The starting design is a nanobody (VHH) that sits against a largely helical surface of a phage tail assembly chaperone from Weissella.

Target sequence: MNIKVEQLAKKPFEVKGSVKNLKKTYIFQKEMAQMETLTEDNQGIEVFDAMADMIEKLIDYIDTMLHLTDKQREALEDLEQQEVINIAQYIAMKIMGMDDADIKKALSGEEESDEGLVTPEAE

Starting nanobody: QVQLQESGGGLVQAGGSLRLSCAASGSILSAFFITWYRQAPGKQREWVATMPPAGGTDYASSVEGRFTLSRDNAKNTVYLQMNSLKPEDTAVYYCNLKFLFTSYWGQGTQVTVSS

Predicted structure:
């Protein structure tokens, strides 16, 4: 399958929908769930350690799945945390068999609120 | 955006059965972890069952052998079959869909088991 990550390359990354890549994606999801539990149950310095480990695991997952060059990994590390999270989720959802339309719907976050999320402006 | 709606709750006598449904907007069930929770009045929320995307459902020991998770991908709906119900199963039941940092909750459906 082709995974487009414009922040890292102009051309799509070719990633196999193999059992090996599916297993890596399940393990990644498990690791993120474990990190979420740690941040909810702990206070102080342990939360910072868990947050730093979470960021490292996000970057490692993307690097492993896309087979990044050192230059591409550096570019990934310069992105904002939310961008890195979005890239990781997109890769994982593609591996799990979702198409781009379903992923866009799943990630869009439409809410019933007055914060303007219902009618976004173009800027 | 994904919306979840639970249904199928109600009043049933001990030993009876109910089938809960959780309908999702959008074709997303194949990728998400599906979890049911329940909460009785004055108690903490309790995990009931989880179905990973690949299948292979895990159950809490309190419900194993009595409750069965299933899904219908064509209807984008998850089912919780509850058999041999006990008064201690009385609770509001919540459906949850989760994938990494994305999570959706329904509003819950009341299950009441009379003795």
């Amino acid at each position: 399958m082709n995974i487009k990550v414009e922040q890292l390359a102009k051309k799509p990354f070719e990633v196999k929908g193999s059992v090996k890549n599916l297993k890596k994606t399940y393990i990644f999801q498990k690791e993120m769930a474990q990190m979420e539990t740690l941040t909810e149950d702990n206070q102080g310095i342990e939360v910072f350690d868990a947050m730093a480990d979470m960021i490292e695991k996000l970057i490692d997952y993307i690097d492993t799945m896309l087979h990044l060059t050192d230059k591409q990994r550096e570019a990934l590390e310069d992105l904002e945390q939310q961008e890195v999270i979005n890239i990781a989720q997109y890769i994982a959802m593609k591996i799990m068999g979702m198409d781009d339309a379903d992923i866009k719907k799943a990630l869009s976050g439409e809410e019933e609120s007055d914060e303007g999320l219902v009618t976004p402006e173009a800027e | 955006q994904v919306q979840l709606q639970e249904s199928g709750g109600g009043l049933v006598q001990a030993g009876g059965s109910l089938r809960l449904s959780c309908a999702a907007s959008g074709s997303i069930l194949s990728a998400f972890f599906i979890t049911w929770y329940r909460q009785a009045p004055g108690k903490q929320r309790e995990w009931v069952a989880t179905m990973p995307p690949a299948g292979g459902t895990d159950y809490a020991s309190s419900v194993e052998g009595r409750f069965t998770l299933s899904r219908d991908n064509a209807k984008n709906t998850v089912y919780l079959q509850m058999n041999s119900l006990k008064p201690e199963d009385t609770a509001v039941y919540y459906c949850n869909l989760k994938f990494l940092f994305t999570s959706y909750w329904g509003q819950g459906t009341q299950v009441t088991v009379s003795s």

All structures and outcomes here are computed rather than measured, with effects on binding inferred from modelled complexes and the scoring of their interfaces. Residues are numbered sequentially along each chain, not by an antibody scheme.

The nanobody's CDR3 lays F99, L100 and F101 against a mostly hydrophobic patch that includes target F28, M32, M54, I85 and M93. Around them, K98 forms a salt bridge with target E36, while T102 hydrogen-bonds to target Q89 and Y104 to the backbone of target A106. In CDR2, P53 and A54 rest on target Y26, and in CDR1, A31 meets target M98. Each step modifies the working design, meaning the best one so far.

## Step 1: positions 31 and 99

The pair A31S and F99W is predicted to be deleterious. Serine adds polarity beside target M98, and tryptophan enlarges a ring that lies against target Q29, A92, M93 and M96. Either could disturb the packing, but the variant cannot be placed reliably.

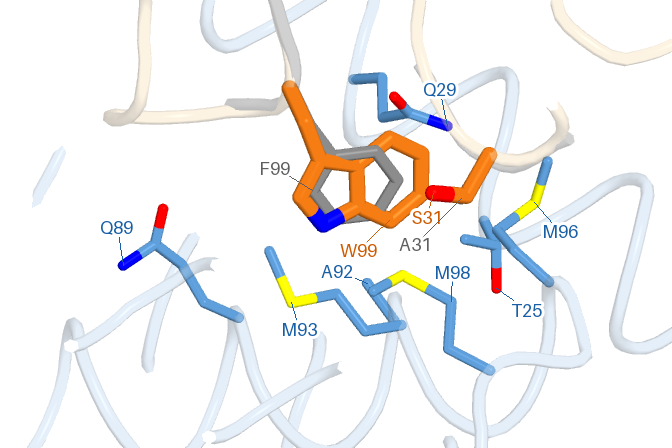
F99W and A31S are overlaid on the earlier pose near target M93, M96 and M98, with old side chains gray, new ones orange and target residues blue. In every panel, a dashed line is a polar contact in that particular model; some don't hold up in repeat predictions, and the text doesn't count them.

## Step 2: positions 98 and 102

K98Y with T102Y is inferior by the score. Bulky rings replace the lysine paired with target E36 and the small threonine bonded to target Q89. The resulting complex is too uncertain to show which substitution matters.

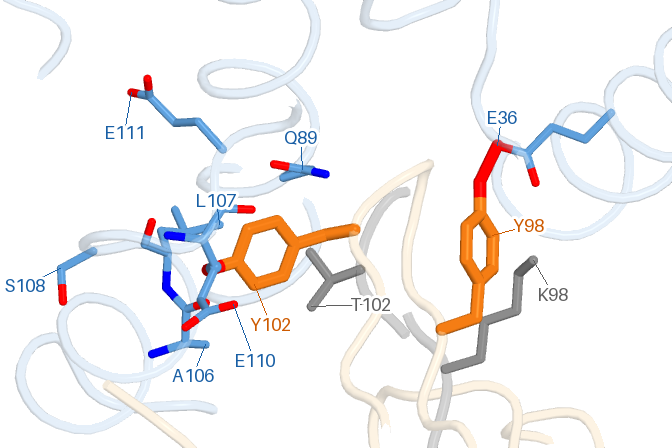
T102Y and K98Y are shown with target E36, Q89 and E110.

## Step 3: positions 27, 33 and 101

Together, S27T, F33N and F101Y are predicted to be deleterious. In CDR1, S27 and F33 only graze target D102 and Q29, respectively, whereas F101 nestles among target M32, M54, L58 and I85. A hydroxyl may suit that nonpolar site poorly, although no dependable structure confirms this.

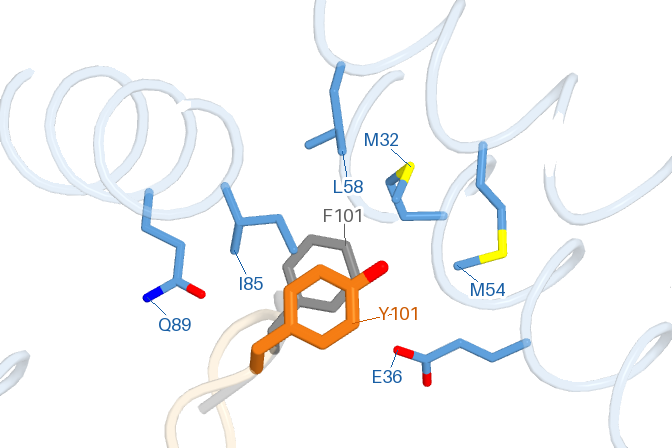
F101Y appears with target M32, M54, L58 and I85.

## Step 4: positions 98, 99 and 104

The combination of K98N, F99Y and Y104F is inferior by the score. It removes the charge facing target E36, adds a hydroxyl near target M93 and takes one from the residue bonded to target A106. The binding mode becomes uncertain, and the effects cannot be separated.

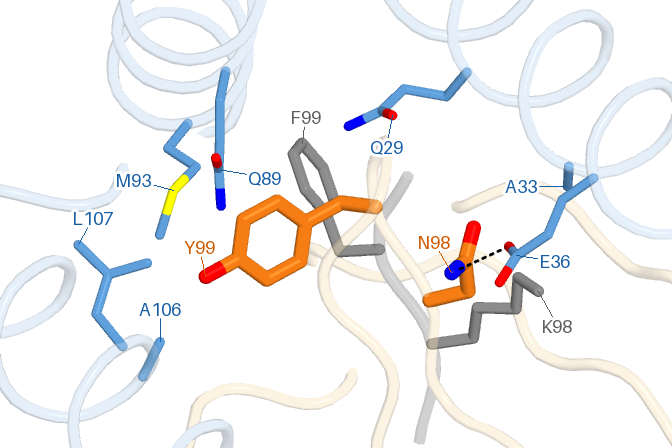
F99Y and K98N are drawn with target Q29, E36 and M93.

## Step 5: positions 27, 32 and 101

A deleterious effect is predicted for S27R, F32V and F101H. Both CDR1 residues originally make only light contact, while histidine brings a smaller, polar ring to the site lined by target M32 and M54. Poorer hydrophobic packing is plausible, but the model settles on no trustworthy arrangement.

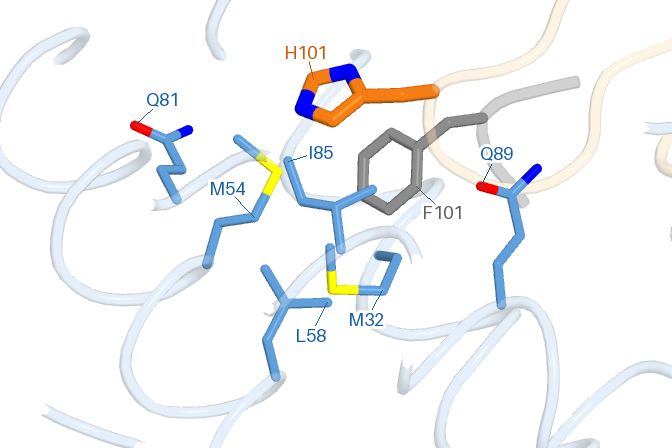
F101H is shown with target M32, M54 and I85.

## Step 6: positions 26, 28 and 104

G26P, I28T and Y104D are jointly predicted to be neutral. P26 rests against target K105, which glycine only brushes, and T28 remains in light contact around target M98. D104 loses the bond to target A106, and the bond from T102 to target Q89 also disappears. Gains and losses may cancel, and the substitutions are not kept.

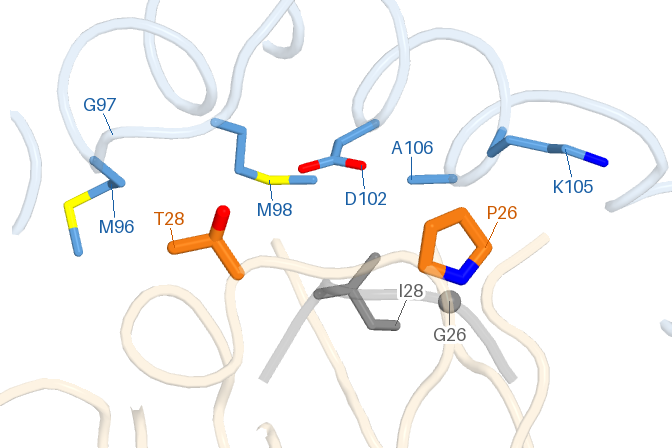
I28T and G26P appear with target M98, D102 and K105.

## Step 7: positions 54, 100 and 101

The variant carrying A54K, L100G and F101Q is inferior by the score. Glycine deletes the side chain lying against target F28 and M32, glutamine makes its neighbour polar, and lysine adds a long, charged group by target Y26. Lost hydrophobic surface may explain why no credible complex emerges.

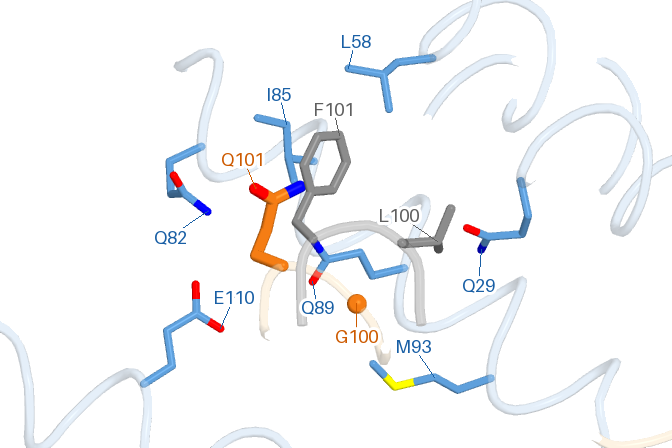
F101Q and L100G are drawn with target Q29, I85 and Q89.

## Step 8: position 101

F101S alone is predicted to be deleterious. Serine is too short and polar to replace a phenyl ring among target M32, M54, L58 and I85, and the nanobody's placement becomes doubtful. This isolated substitution suggests that the interface depends on filling that hydrophobic site.

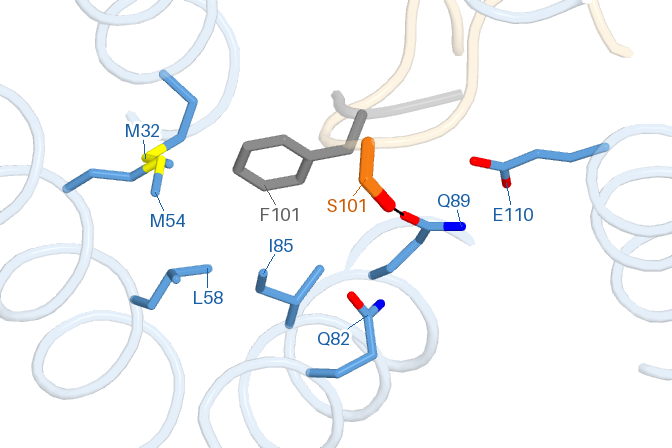
F101S is shown with target M32, M54, L58 and I85.

## Step 9: position 32

By the score, F32R is inferior. F32 only skims target M93, M98 and A106, so lost contacts hardly explain why the complex becomes unreliable. A charge may be unwelcome beside the methionines, or the ring may help shape CDR1.

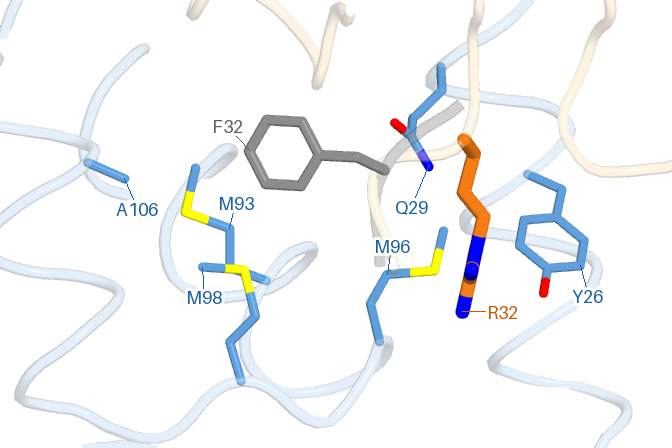
F32R appears with target M93, M98 and A106.

## Step 10: position 102

The single substitution T102F is predicted to be deleterious. It exchanges the hydroxyl bonded to target Q89 for a large ring, leaving no well-defined binding mode. Together with the tyrosine in step 2, this suggests that aromatic bulk fits poorly here.

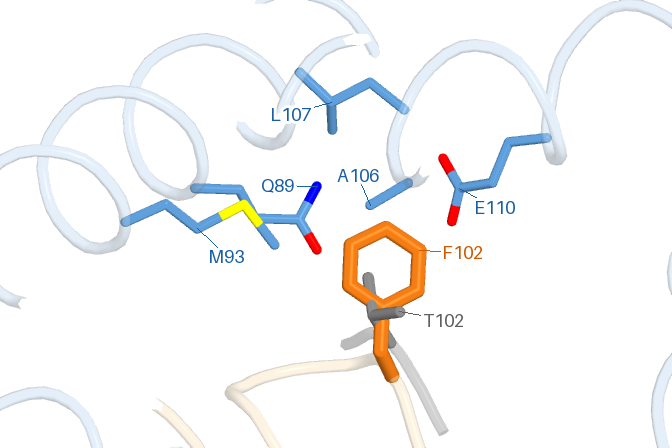
T102F is drawn with target Q89, M93 and E110.

## Step 11: position 100

L100F is inferior by the score. Leucine fits among target F28, Q29, M32 and Q89, whereas the phenylalanine variant has no secure placement. Since both side chains are hydrophobic, size or shape is the likely difficulty.

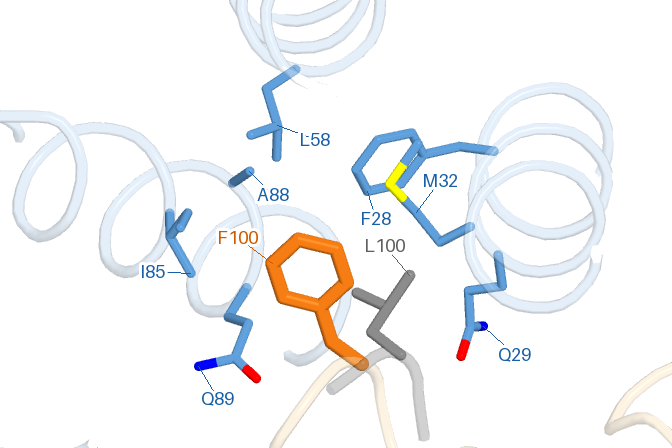
L100F is shown with target F28, Q29, M32 and Q89.

## Step 12: positions 99 and 104

Combining F99G with Y104V is predicted to be deleterious. Glycine strips away the ring covering target A92, M93 and M96, and the valine side chain cannot hydrogen-bond to target A106. Either loss could account for the poorly determined complex.

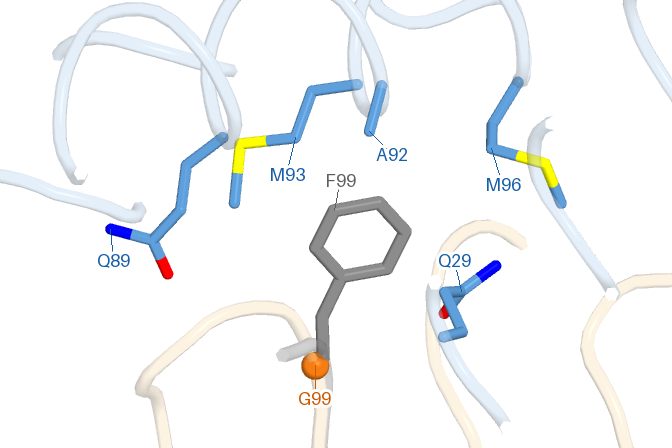
F99G is overlaid on the earlier pose with target A92, M93 and M96.

## Step 13: positions 28 and 101

I28V with F101P is inferior by the score. Valine trims a residue that scarcely reaches target M98. Proline removes the phenyl ring and constrains a backbone that bonds to target Q89, making it the likelier cause, though the model is too uncertain to tell.

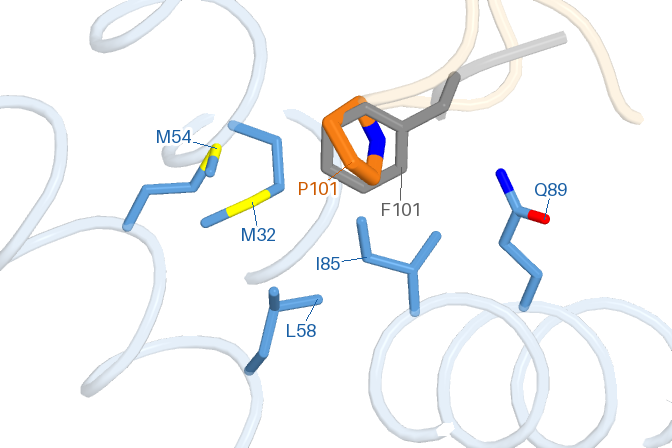
F101P appears with target M32, I85 and Q89.

## Step 14: position 33

F33Y is predicted to be beneficial and enters the working design. Phenylalanine only brushes target Q29, whereas tyrosine packs against it, and I28 gains contact with target D102. The hydroxyl probably suits this polar edge of the site while preserving the ring, and may help CDR1 settle closer.

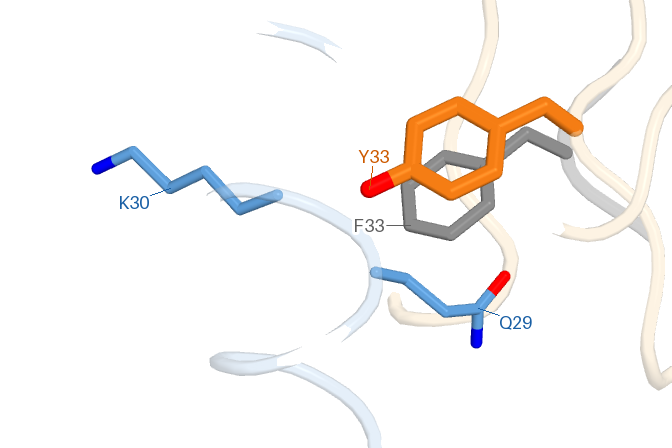
F33Y is drawn with target Q29 and K30.

## Step 15: positions 32, 100 and 102

F32W, L100S and T102R give a variant far inferior by the score to the new working design. Serine gives up leucine's bulk against target F28 and M32, and tryptophan enlarges a residue near target M98. Arginine replaces a threonine now bonded to target Q89 and E110. Any of these could contribute, as the new contacts cannot be established.

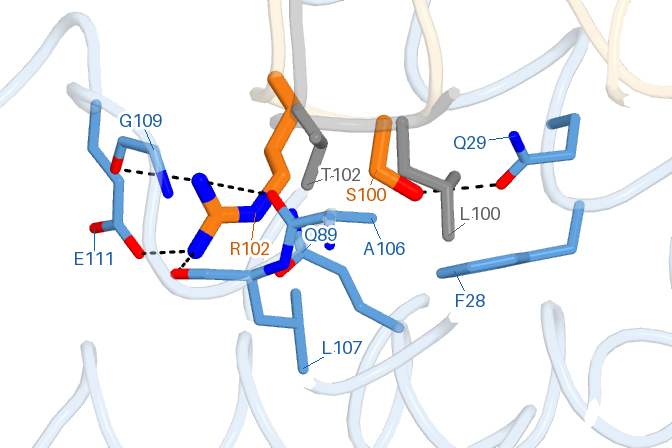
T102R and L100S are shown with target F28, Q29 and Q89.

## Step 16: positions 31 and 100

A31W with L100R is predicted to be strongly deleterious. The small A31 lies against target M96 and M98, where tryptophan may not fit, and arginine brings charge toward target F28 and M32. Without a convincing complex, both explanations remain inferences.

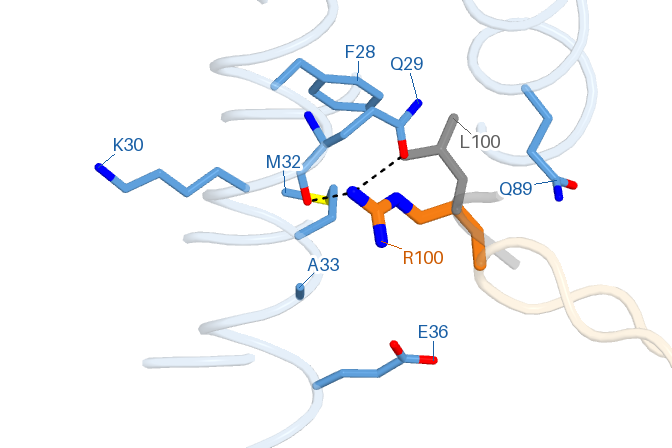
L100R appears with target F28, M32 and E36.

## Step 17: positions 30 and 102

S30F with T102I is predicted to be strongly beneficial, and both are carried forward. Where S30 just reaches target M96, F30 covers target M96, G97 and M98, at the transition from a helix into a loop. I102 trades hydrogen bonds for packing against target Q89 and E110, and framework V2 gains contact with target K105. Added nonpolar contact plausibly outweighs the lost bonds, but neither substitution is tested alone.

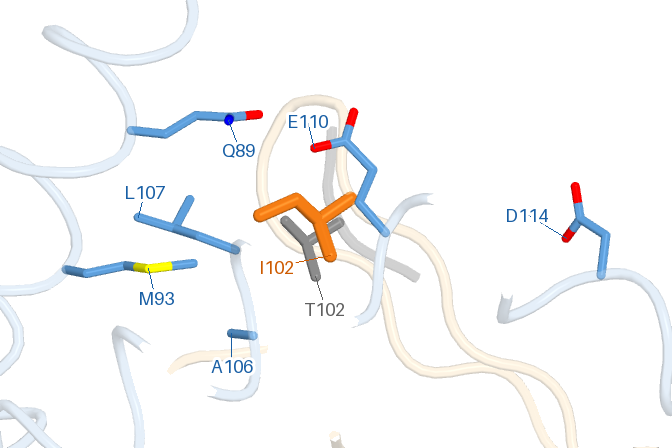
T102I is drawn with target Q89, M93 and E110.

## Step 18: positions 33, 101 and 104

The set Y33W, F101W and Y104F is far inferior by the score. W33 retains only a glancing contact with target Q29, W101 touches target L58 in place of M54, and F104 stays against target A106 without the hydrogen bond. Although I102 gains target M93 and L107, both P53 and A54 lose target Y26. The larger rings may shift the nanobody enough to loosen CDR2.

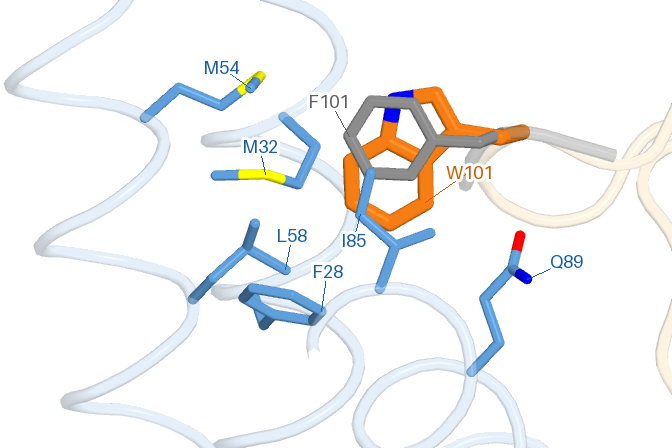
F101W is shown with target M32, M54, L58 and I85.

## Step 19: positions 27, 98 and 100

S27N, K98N and L100I are together superior by the score, and all are kept. N27 preserves a backbone bond to target D102, and N98 replaces the salt bridge to target E36 with a hydrogen bond. I100 keeps leucine's packing partners and adds a backbone bond to target Q89.

F101 gives up target I85 and its backbone bond to target Q89, gaining packing and a backbone bond with target E36. The backbone of A31 also bonds to target Q29. The benefit may come from this rearrangement, and K98N, also present in step 4, is evidently tolerated in this setting.

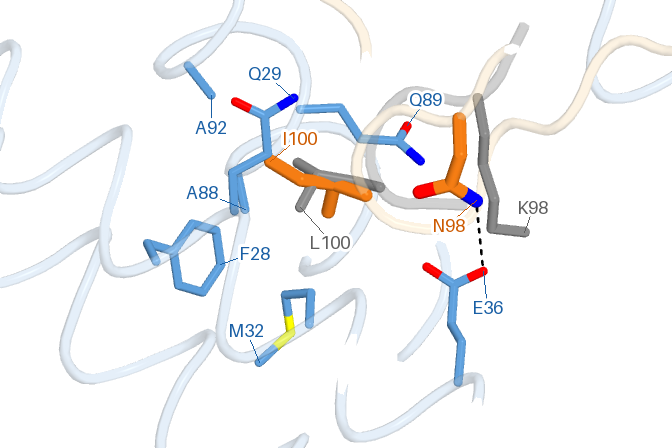
L100I and K98N appear with target F28, M32, E36 and Q89.

## The resulting design and what the target favors

The best design carries S27N, S30F, F33Y, K98N, L100I and T102I. It is far superior to the start by the score, and its interface is predicted with confidence.

Final nanobody: QVQLQESGGGLVQAGGSLRLSCAASGNILFAFYITWYRQAPGKQREWVATMPPAGGTDYASSVEGRFTLSRDNAKNTVYLQMNSLKPEDTAVYYCNLNFIFISYWGQGTQVTVSS

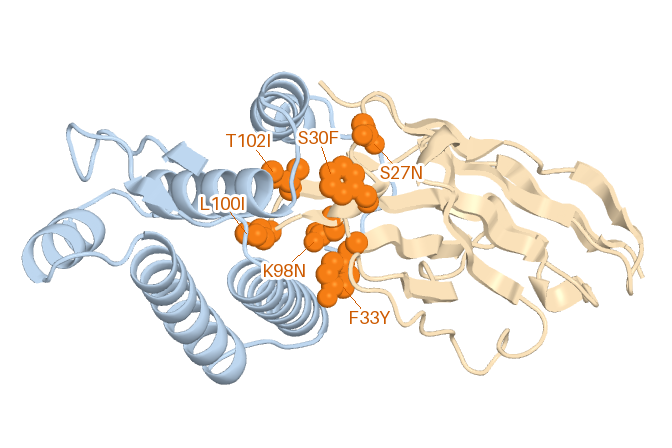
The whole final complex is shown with the target pale blue, the binder pale orange and side chains that differ from the start as orange spheres.

The predictions favor a closely fitted hydrophobic CDR3: F99 against target A92, M93 and M96, leucine or isoleucine at 100 against target F28 and M32, and F101 against target M32 and M54. Beside this core, they favor a compact, branched I102, a polar partner for target E36 at 98, and Y104 bonded to the target backbone. In CDR1, the preferred arrangement places F30 and a small A31 near target M98, retains F32 and sets Y33 against target Q29, while CDR2 stays on target Y26.

The clearest things to avoid, each tested alone, are serine at 101, phenylalanine at 100 or 102, and arginine at 32. Combined substitutions also argue, less directly, against other replacements of F99 or F101 and against tiny or charged residues at 100.